The target is a stress-response A/B barrel domain-containing protein from Cytophagia.

Target sequence: MKWLSLLFLAFVLLGCQTGNSEDIDQSERPFIHSVYFWFKEGVTEEQKEQFFADTEKLRDIEVVQVLYTGVPAETTRPIVGRSYDFAVIVHFKDIAAHDVYQQHPIHLALLENGASLWDKVMITDVN

Starting minibinder sequence: MIVIIIENDENRYLIILERKDENDGLARLYFYKYSKREKEYVLQFLRKYPDNGKKALVKLIRQFI

A model of the two together, with the target as the first chain:
């Protein structure tokens, strides 16, 4: 299930075989909201699994174009940030779509159920 | 008691939700911003709630997460 979003991105890249990059306008560039979570000490594996499952429900929000979730890759390059426990990466058409997501009941439920588990959260937005 | 740090590459926030105080029955939601100049968290607001404050916490953090 987690890898469907990654495969989705790969299919998007393969779709570039149409060969006309000049037709890509900025309205097709996603707004990408990336969130990295550190869990508190003592958070159980069951609590983490429930949080992971809750993040998958974000796919049901109509403005979500792509959802990718995952853990730090098992790589050894020392510059790569690996201290987070879980990442949620979401694509939206634009900033307005992200604003709709922020107020959506599924997103609010995720925050309400998950906030007590988090020690730190780090966010980046790309557009 | 919920204590969360929320950050990006430029800003760092500390959010604290305390359980209802026995003396006045109010939960307290603190929002701090880290000041690079002062090298400390600076309180931006403190709000008090007659419930457990979780709805207020969610409304605050949904703007980040």
């Amino acid at each position: 299930m987690k890898w469907l979003s990654l495969l989705f991105l790969a299919f998007v890249l393969l779709g570039c075989q149409t060969g006309n990059s000049e037709d890509i306008d900025q309205s097709e560039r996603p707004f990408i909201h990336s969130v990295y979570f550190w869990f508190k000490e003592g958070v159980t594996e069951e609590q983490k699994e429930q949080f992971f499952a809750d993040t998958e429900k974000l796919r049901d929000i109509e403005v979500v174009q792509v959802l990718y979730t995952g853990v730090p890759a098992e790589t050894t390059r020392p510059i790569v940030g690996r201290s987070y426990d879980f990442a949620v990466i979401v694509h939206f058409k634009d900033i307005a779509a992200h604003d709709v997501y922020q107020q959506h009941p599924i997103h609010l439920a995720l925050l309400e159920n998950g906030a007590s588990l988090w020690d730190k959260v780090m966010i980046t937005d790309v557009n | 008691m919920i204590v969360i740090i929320i950050e990006n590459d430029e800003n760092r926030y500390l959010i604290i939700l305390e359980r209802k105080d026995e003396n006045d029955g109010l939960a307290r939601l603190y929002f701090y911003k880290y000041s690079k100049r002062e090298k400390e968290y600076v309180l931006q607001f403190l709000r008090k709630y007659p419930d457990n404050g979780k709805k207020a916490l969610v409304k605050l953090i949904r703007q980040f997460i």

All structures and effects on binding described here are computational predictions, not measurements.

The first design makes I5V+E7R in the first strand of the starting binder, the initial incumbent. Binder Ile5 pairs its backbone with target Asp119 and Val121 and rests against Lys120. Binder Glu7 pairs with target Val121 and Ile123, touches Met122 and forms a salt bridge with Lys120. It would seem that I5V+E7R leaves predicted affinity far lower. No reliable bound arrangement emerges. Arginine may repel target Lys120, but its effect cannot be separated from that of the smaller valine.

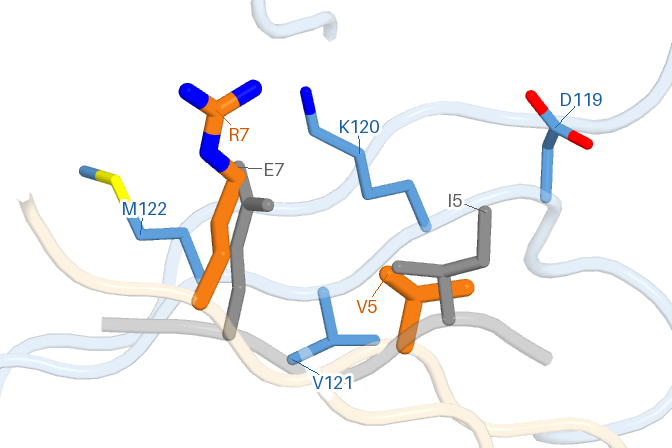
I5V+E7R near target Asp119, Lys120, Val121 and Met122, with old side chains in gray, new ones in orange and target residues in blue. In every panel, a dashed line is a polar contact in that particular model; some don't hold up in repeat predictions, and the text doesn't count them.

Q63N shortens a glutamine in the binder helix whose backbone hydrogen-bonds to target Gln102. The substitution is predicted to leave affinity essentially as is, and the incumbent stays. The new asparagine only grazes Gln102, which suggests that the original bond contributes little.

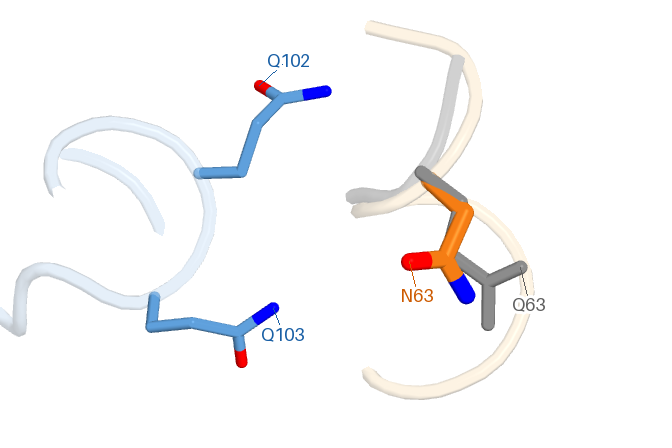
Q63N beside target Gln102 and Gln103.

E7Y replaces the binder glutamate that lies against target Met122 and pairs its charge with Lys120. Once E7Y is made, the binder is expected to grip the target about as tightly as the incumbent does, so Glu7 is retained. The tyrosine keeps the backbone pairing and contacts target Trp38, Lys120, Val121 and Met122. Its broader packing may offset the lost salt bridge.

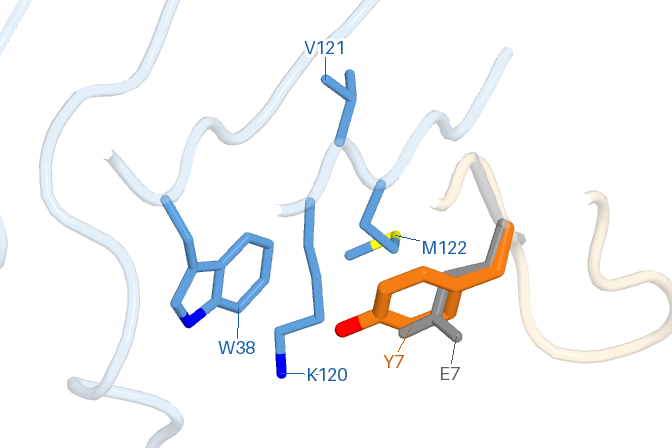
E7Y with target Trp38, Lys120, Val121 and Met122.

I61L+R62S alters neighboring helix positions. Binder Ile61 rests on target Leu111, while binder Arg62 lies against target Leu108 and bonds through its backbone to Gln102. For this variant, predicted affinity rises, and it becomes the incumbent. Leu61 lightly touches target Leu111, Ala115 and Trp118. Ser62 keeps the backbone bond and adds a hydrogen bond to target Gln103. Elsewhere, binder Glu7 loses its packing against target Met122, and binder Gln63 its bond to Gln102. The serine hydroxyl may suit this polar patch, although neither substitution is tested alone.

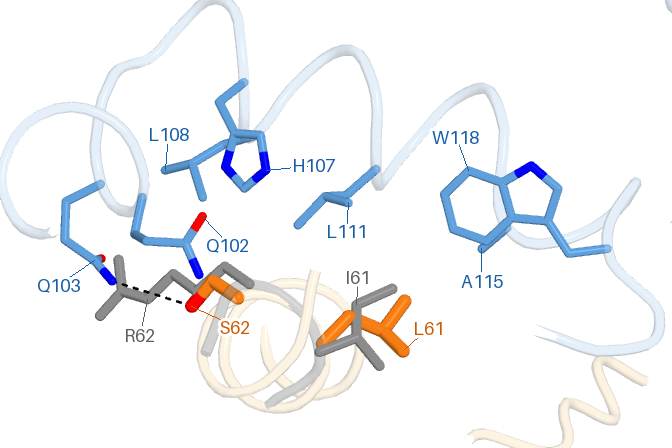
I61L+R62S among target Gln102, Gln103, His107, Leu108, Leu111, Ala115 and Trp118.

L61V shortens the binder leucine that brushes target Leu111, Ala115 and Trp118. The substitution severely compromises modelled affinity and is dropped. Val61 settles against target Leu111 and binder Glu7 regains target Met122, but binder Ser62 loses its bond to target Gln103. A β-branched residue, less favorable in a helix, may disturb the placement of this segment.

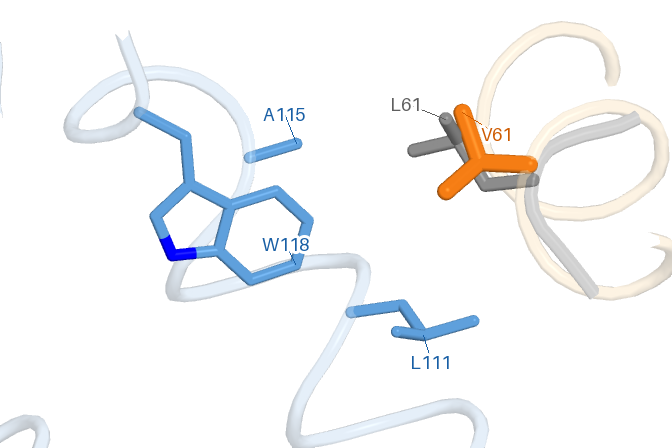
L61V beside target Leu111, Ala115 and Trp118.

I65H changes the binder's C-terminal isoleucine, which nestles among target Phe37, Leu111, Trp118 and Val121 while its backbone bonds to His33 and His107. Predicted affinity appears to end up far lower, and Ile65 stays. The binder can no longer be placed with confidence, plausibly because a polar imidazole is a poor match for this hydrophobic pocket.

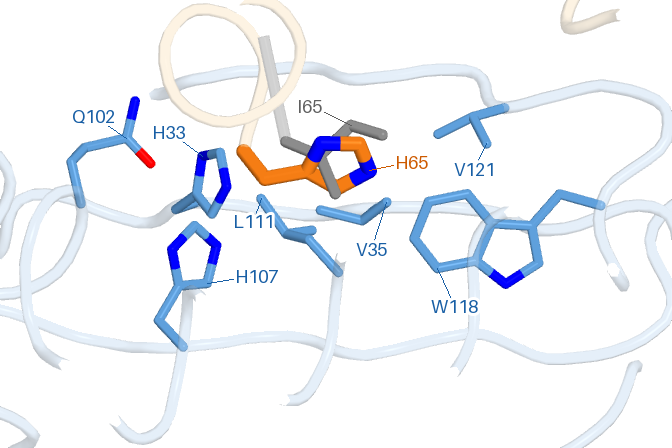
I65H with target His33, Val35, Gln102, His107, Leu111, Trp118 and Val121.

V3K+E10G combines strand and loop substitutions. Binder Val3 makes a backbone hydrogen bond to target Lys40, and binder Glu10 has no persistent target contact. The pair improves predicted affinity and is carried forward. Lys3 keeps the same bond, Gly10 likewise lacks a steady partner, and binder Glu7 again meets target Met122. Contacts at the substituted sites do not explain the gain, though glycine might ease the turn that follows the strand.

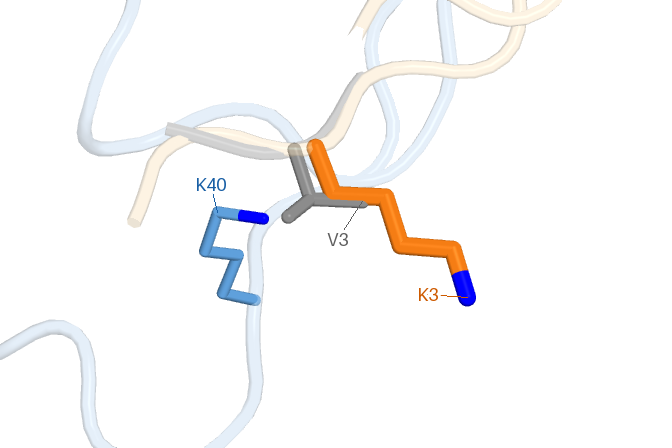
V3K beside target Lys40.

L61F puts an aromatic ring in place of the binder leucine that lightly contacts target Leu111, Ala115 and Trp118. With this change, the binder is expected to hold the target far more loosely than the incumbent does, and Leu61 is kept. Phe61 presses against target Ala115 and Trp118, while binder Ile4 gains contact with target Trp118 and binder Ile65 with target Val35. More packing is therefore no guarantee of improvement, and the ring may be too bulky for the space between helix and target.

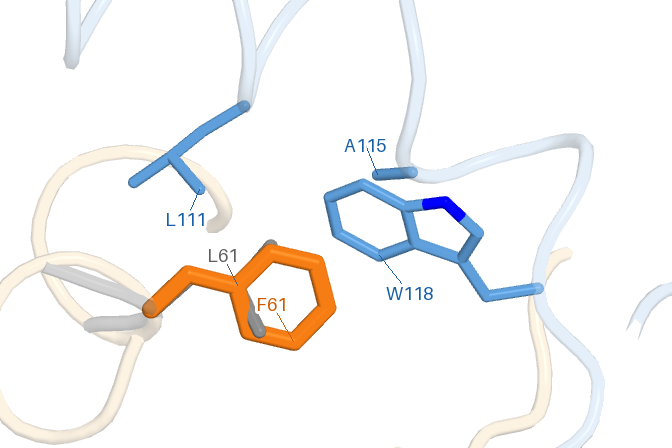
L61F near target Leu111, Ala115 and Trp118.

K54L+L61F makes the same replacement of Leu61 and also changes binder Lys54, a helix residue that only skims target Glu112. Computed affinity falls steeply relative to the incumbent, which stands. No dependable complex is obtained. Phe61 is already unfavorable alone, and leucine beside an acidic target residue evidently offers no rescue.

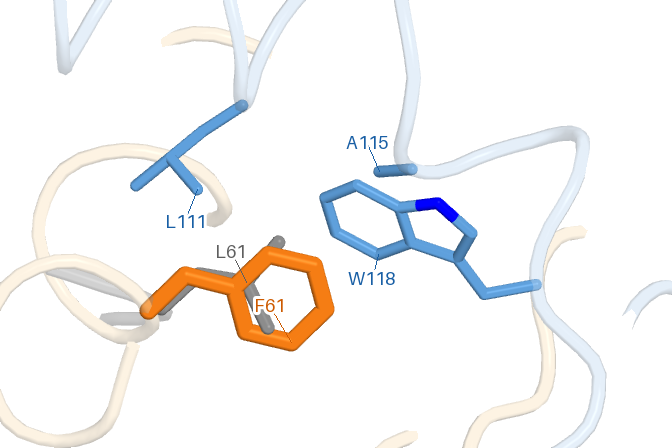
L61F, from the K54L+L61F design, with target Leu111, Ala115 and Trp118.

I65T introduces a smaller, polar residue where the binder's isoleucine contacts target Phe37, Leu111, Trp118 and Val121. The substitution greatly reduces predicted affinity and is not kept. Thr65 preserves the backbone bonds to target His33 and His107 and adds a hydrogen bond to His107, while binder Lys54 now leans on target Glu112 and bonds to its backbone. The pocket packing is gone, however, and the added contacts apparently cannot replace buried nonpolar surface.

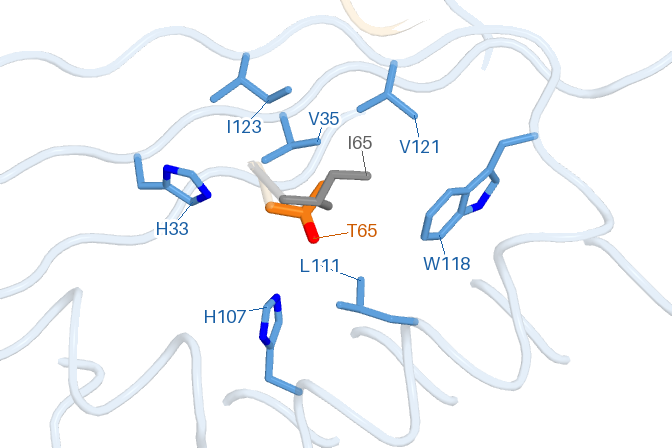
I65T among target His33, Val35, His107, Leu111, Trp118, Val121 and Ile123.

F64V replaces a phenylalanine at the end of the binder helix that makes only glancing contact with target His33, Gln102 and Ile123. It would seem that F64V leaves modelled affinity lower, so Phe64 remains. Valine brushes the same residues, and binder Lys54 gains packing and a hydrogen bond with target Glu112. These contacts do not account for the loss; the ring may instead help to position the binder's own C terminus.

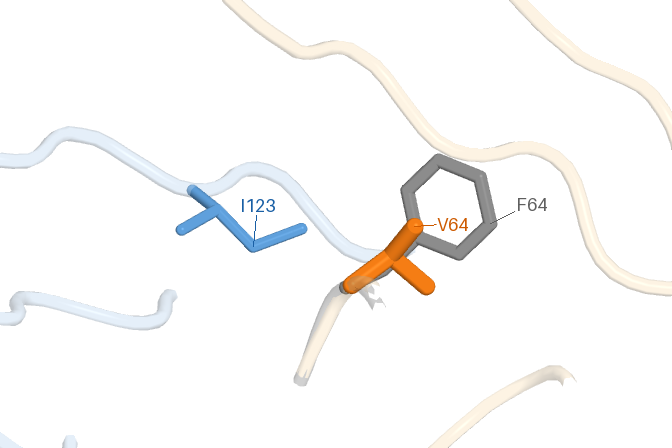
F64V beside target Ile123.

K3V+E38D reverts binder Lys3, whose backbone bonds to target Lys40, and shortens binder Glu38, a loop residue without lasting target contact. The pair leaves predicted affinity much as it is, and the incumbent is unchanged. Val3 keeps the bond, and Asp38 gains no steady contact. Lysine thus seems dispensable at position 3, which hints, without proving it, that Gly10 matters more in V3K+E10G.

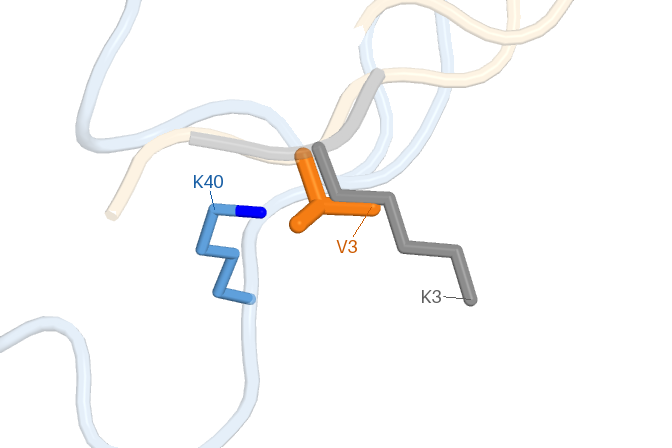
K3V next to target Lys40.

E7Q+F64V neutralizes the binder glutamate that contacts target Lys120 and Met122, and removes the ring that grazes target His33, Gln102 and Ile123. Once both are made, the binder is predicted to grip more loosely than the incumbent, and neither is adopted. Gln7 retains the backbone pairing and Met122 contact but loses the salt bridge and packing with Lys120. Val64 skims target Gln102 and Ile123, and binder Lys54 bonds to the backbone of target Glu112. Since F64V alone is similarly unfavorable, the missing charge need not be responsible.

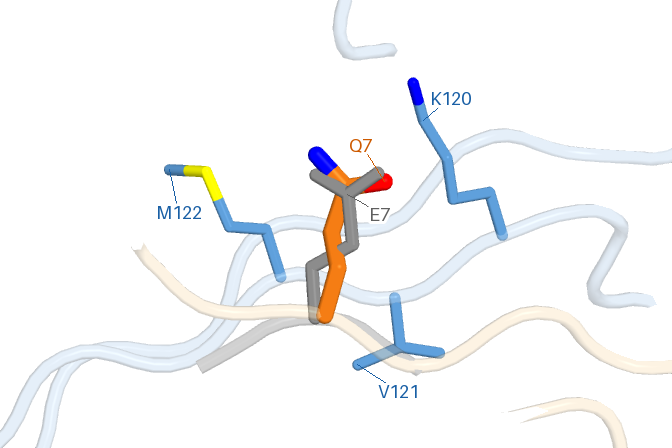
E7Q with target Lys120, Val121 and Met122.

I6V+Q63H changes two lightly engaged binder residues: Ile6, near target Val121 and Ile123, and Gln63, near target Gln102 and Gln103. For this variant, computed affinity stays about level, and the incumbent is retained. Val6 keeps the same faint contacts, and His63 just reaches Gln102. Both sites appear to tolerate modest changes.

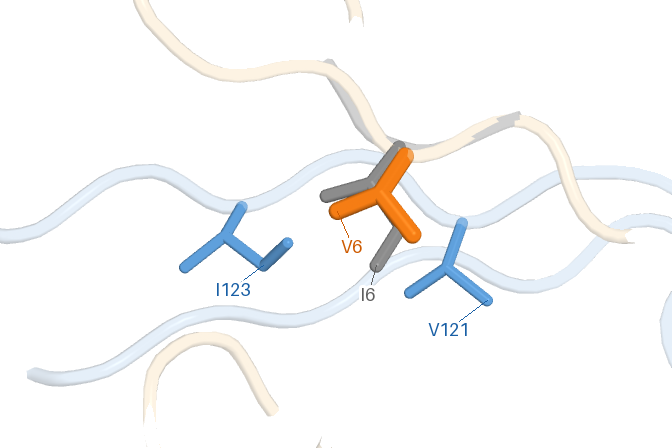
I6V beside target Val121 and Ile123.

L61G+I65H removes the binder side chain that brushes target Leu111, Ala115 and Trp118, and replaces the isoleucine in the adjoining pocket. The combination sharply compromises predicted affinity and is discarded. No trustworthy binding mode is found, as with I65H alone. Glycine may also destabilize the helix, but its share cannot be judged here.

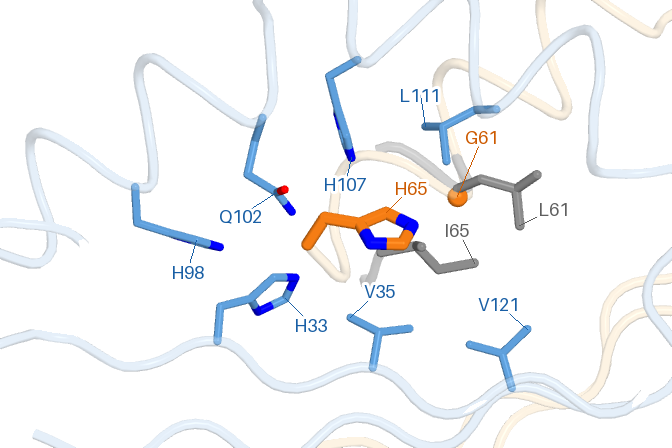
L61G+I65H laid onto the earlier design's pose, with target His33, Val35, His98, Gln102, His107, Leu111 and Val121.

I2V+V58R affects both strand and helix. Binder Ile2 rests on target Ser116, and binder Val58 sits against target Leu108, Leu111 and Glu112. The pair appears to leave predicted affinity much lower, so the incumbent holds. Val2 still touches Ser116. Arg58 contacts Leu108 and forms a salt bridge with Glu112 but gives up Leu111. An exposed ion pair may be a poor exchange for compact hydrophobic packing, although I2V could also contribute.

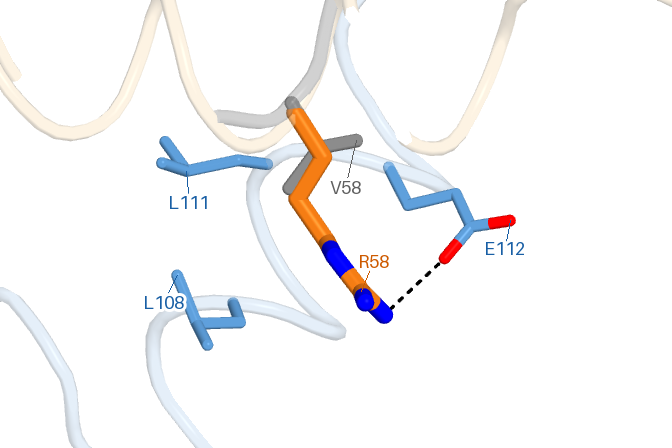
V58R near target Leu108, Leu111 and Glu112.

K3A+I6R changes binder Lys3, bonded through its backbone to target Lys40, and binder Ile6, in slight contact with target Val121 and Ile123. The pair greatly weakens modelled affinity and is set aside. Arg6 lies against target Ile123 and forms a salt bridge with Asp125, but the strand slips by two residues. Binder Ala3 takes over the pairing with target Asp119 and Val121, and binder Ile5 moves along to target Met122 and Ile123. Binder Ile2 and Ile4 lose target Ser116 and Ala115, respectively, while binder Lys54 gains target Glu112. The shifted register probably costs more than the salt bridge returns.

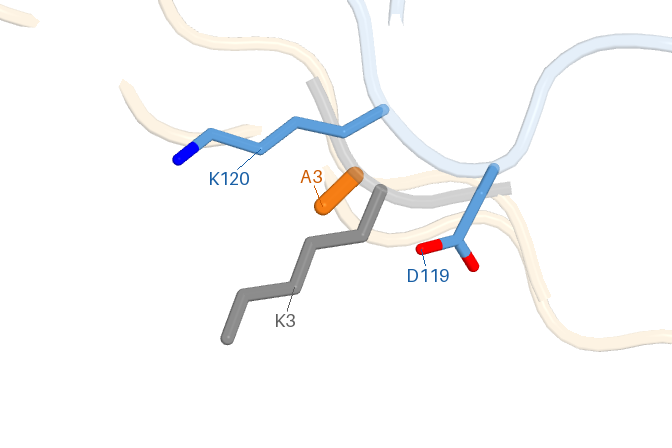
K3A with target Asp119 and Lys120, the old binder laid onto the new pose.

I2M+K3V replaces binder Ile2, which touches target Ser116, and binder Lys3, whose backbone bonds to target Lys40. With both in place, the binder is expected to hold the target more loosely, and the incumbent stays. Met2 and Val3 preserve those contacts, leaving the decline unexplained. Because K3V is tolerated alongside E38D, the flexible methionine is the likelier cause, though it is not tested alone.

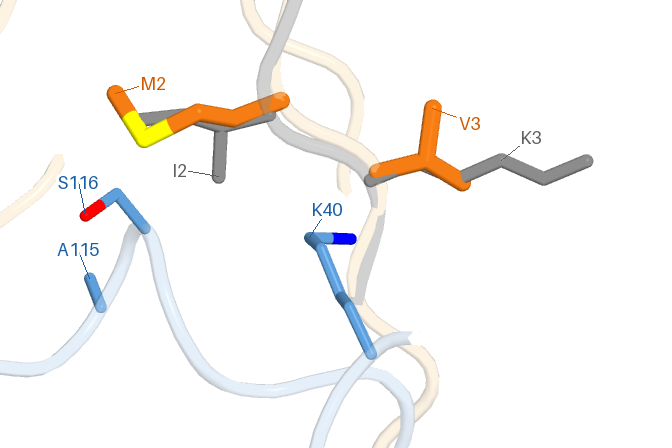
I2M+K3V with target Lys40, Ala115 and Ser116.

N8K lengthens a binder strand residue that scarcely reaches target Ile123. For the N8K variant, predicted affinity rises greatly, and it becomes the incumbent. Lys8 lies along target Ile123 and forms a salt bridge with Asp125, while binder Ile4 gains packing against target Trp118 and binder Ile6 against target Val121. Lysine seems well matched here, offering methylene groups to the isoleucine and a positive tip to the aspartate. Unlike binder Arg6 in K3A+I6R, it reaches Asp125 with the strand register intact.

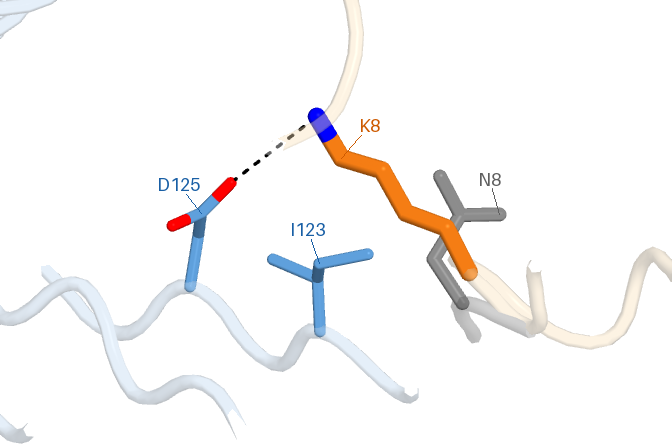
N8K beside target Ile123 and Asp125.

The best design overall carries V3K+N8K+E10G+I61L+R62S. It ranks far above the starting binder, and its interface is predicted with confidence.

Final sequence: MIKIIIEKDGNRYLIILERKDENDGLARLYFYKYSKREKEYVLQFLRKYPDNGKKALVKLLSQFI

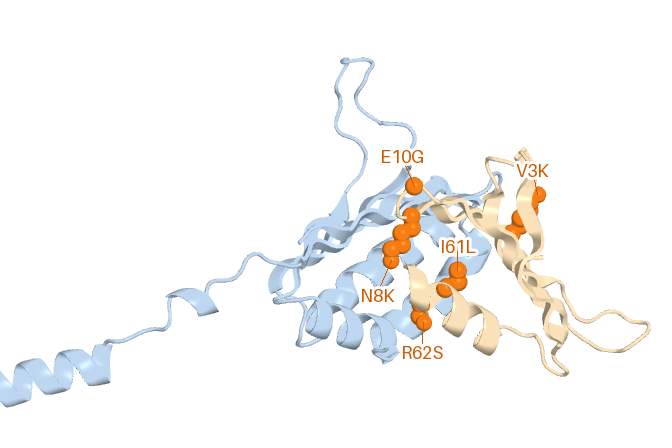
The whole final complex, with the target in pale blue, the binder in pale orange and side chains that differ from the start as orange spheres.

The predictions favor a binder that extends the target's sheet, with the backbones of binder positions 5 and 7 paired to target Asp119, Val121 and Ile123. Isoleucines at binder positions 2, 4 and 6 supply packing along this strand, and lysine at position 8 complements target Ile123 and Asp125. Position 7 accepts either glutamate or a well-packed tyrosine. On the binder helix, the favored arrangement is a compact hydrophobic residue at 58 against target Leu108 and Leu111, leucine at 61 together with serine at 62, and phenylalanine at 64. Binder position 65 needs a nonpolar side chain such as isoleucine for the pocket formed by target Phe37, Leu111, Trp118 and Val121. Binder positions 3 and 63 appear more permissive.

The predictions disfavor polar residues at binder position 65, valine or phenylalanine in place of Leu61, and valine at 64. Arginine at 6, 7 or 58 is also suspect, although each is seen only with a second substitution. New salt bridges and hydrogen bonds are favored where they leave the strand register and the main hydrophobic contacts in place.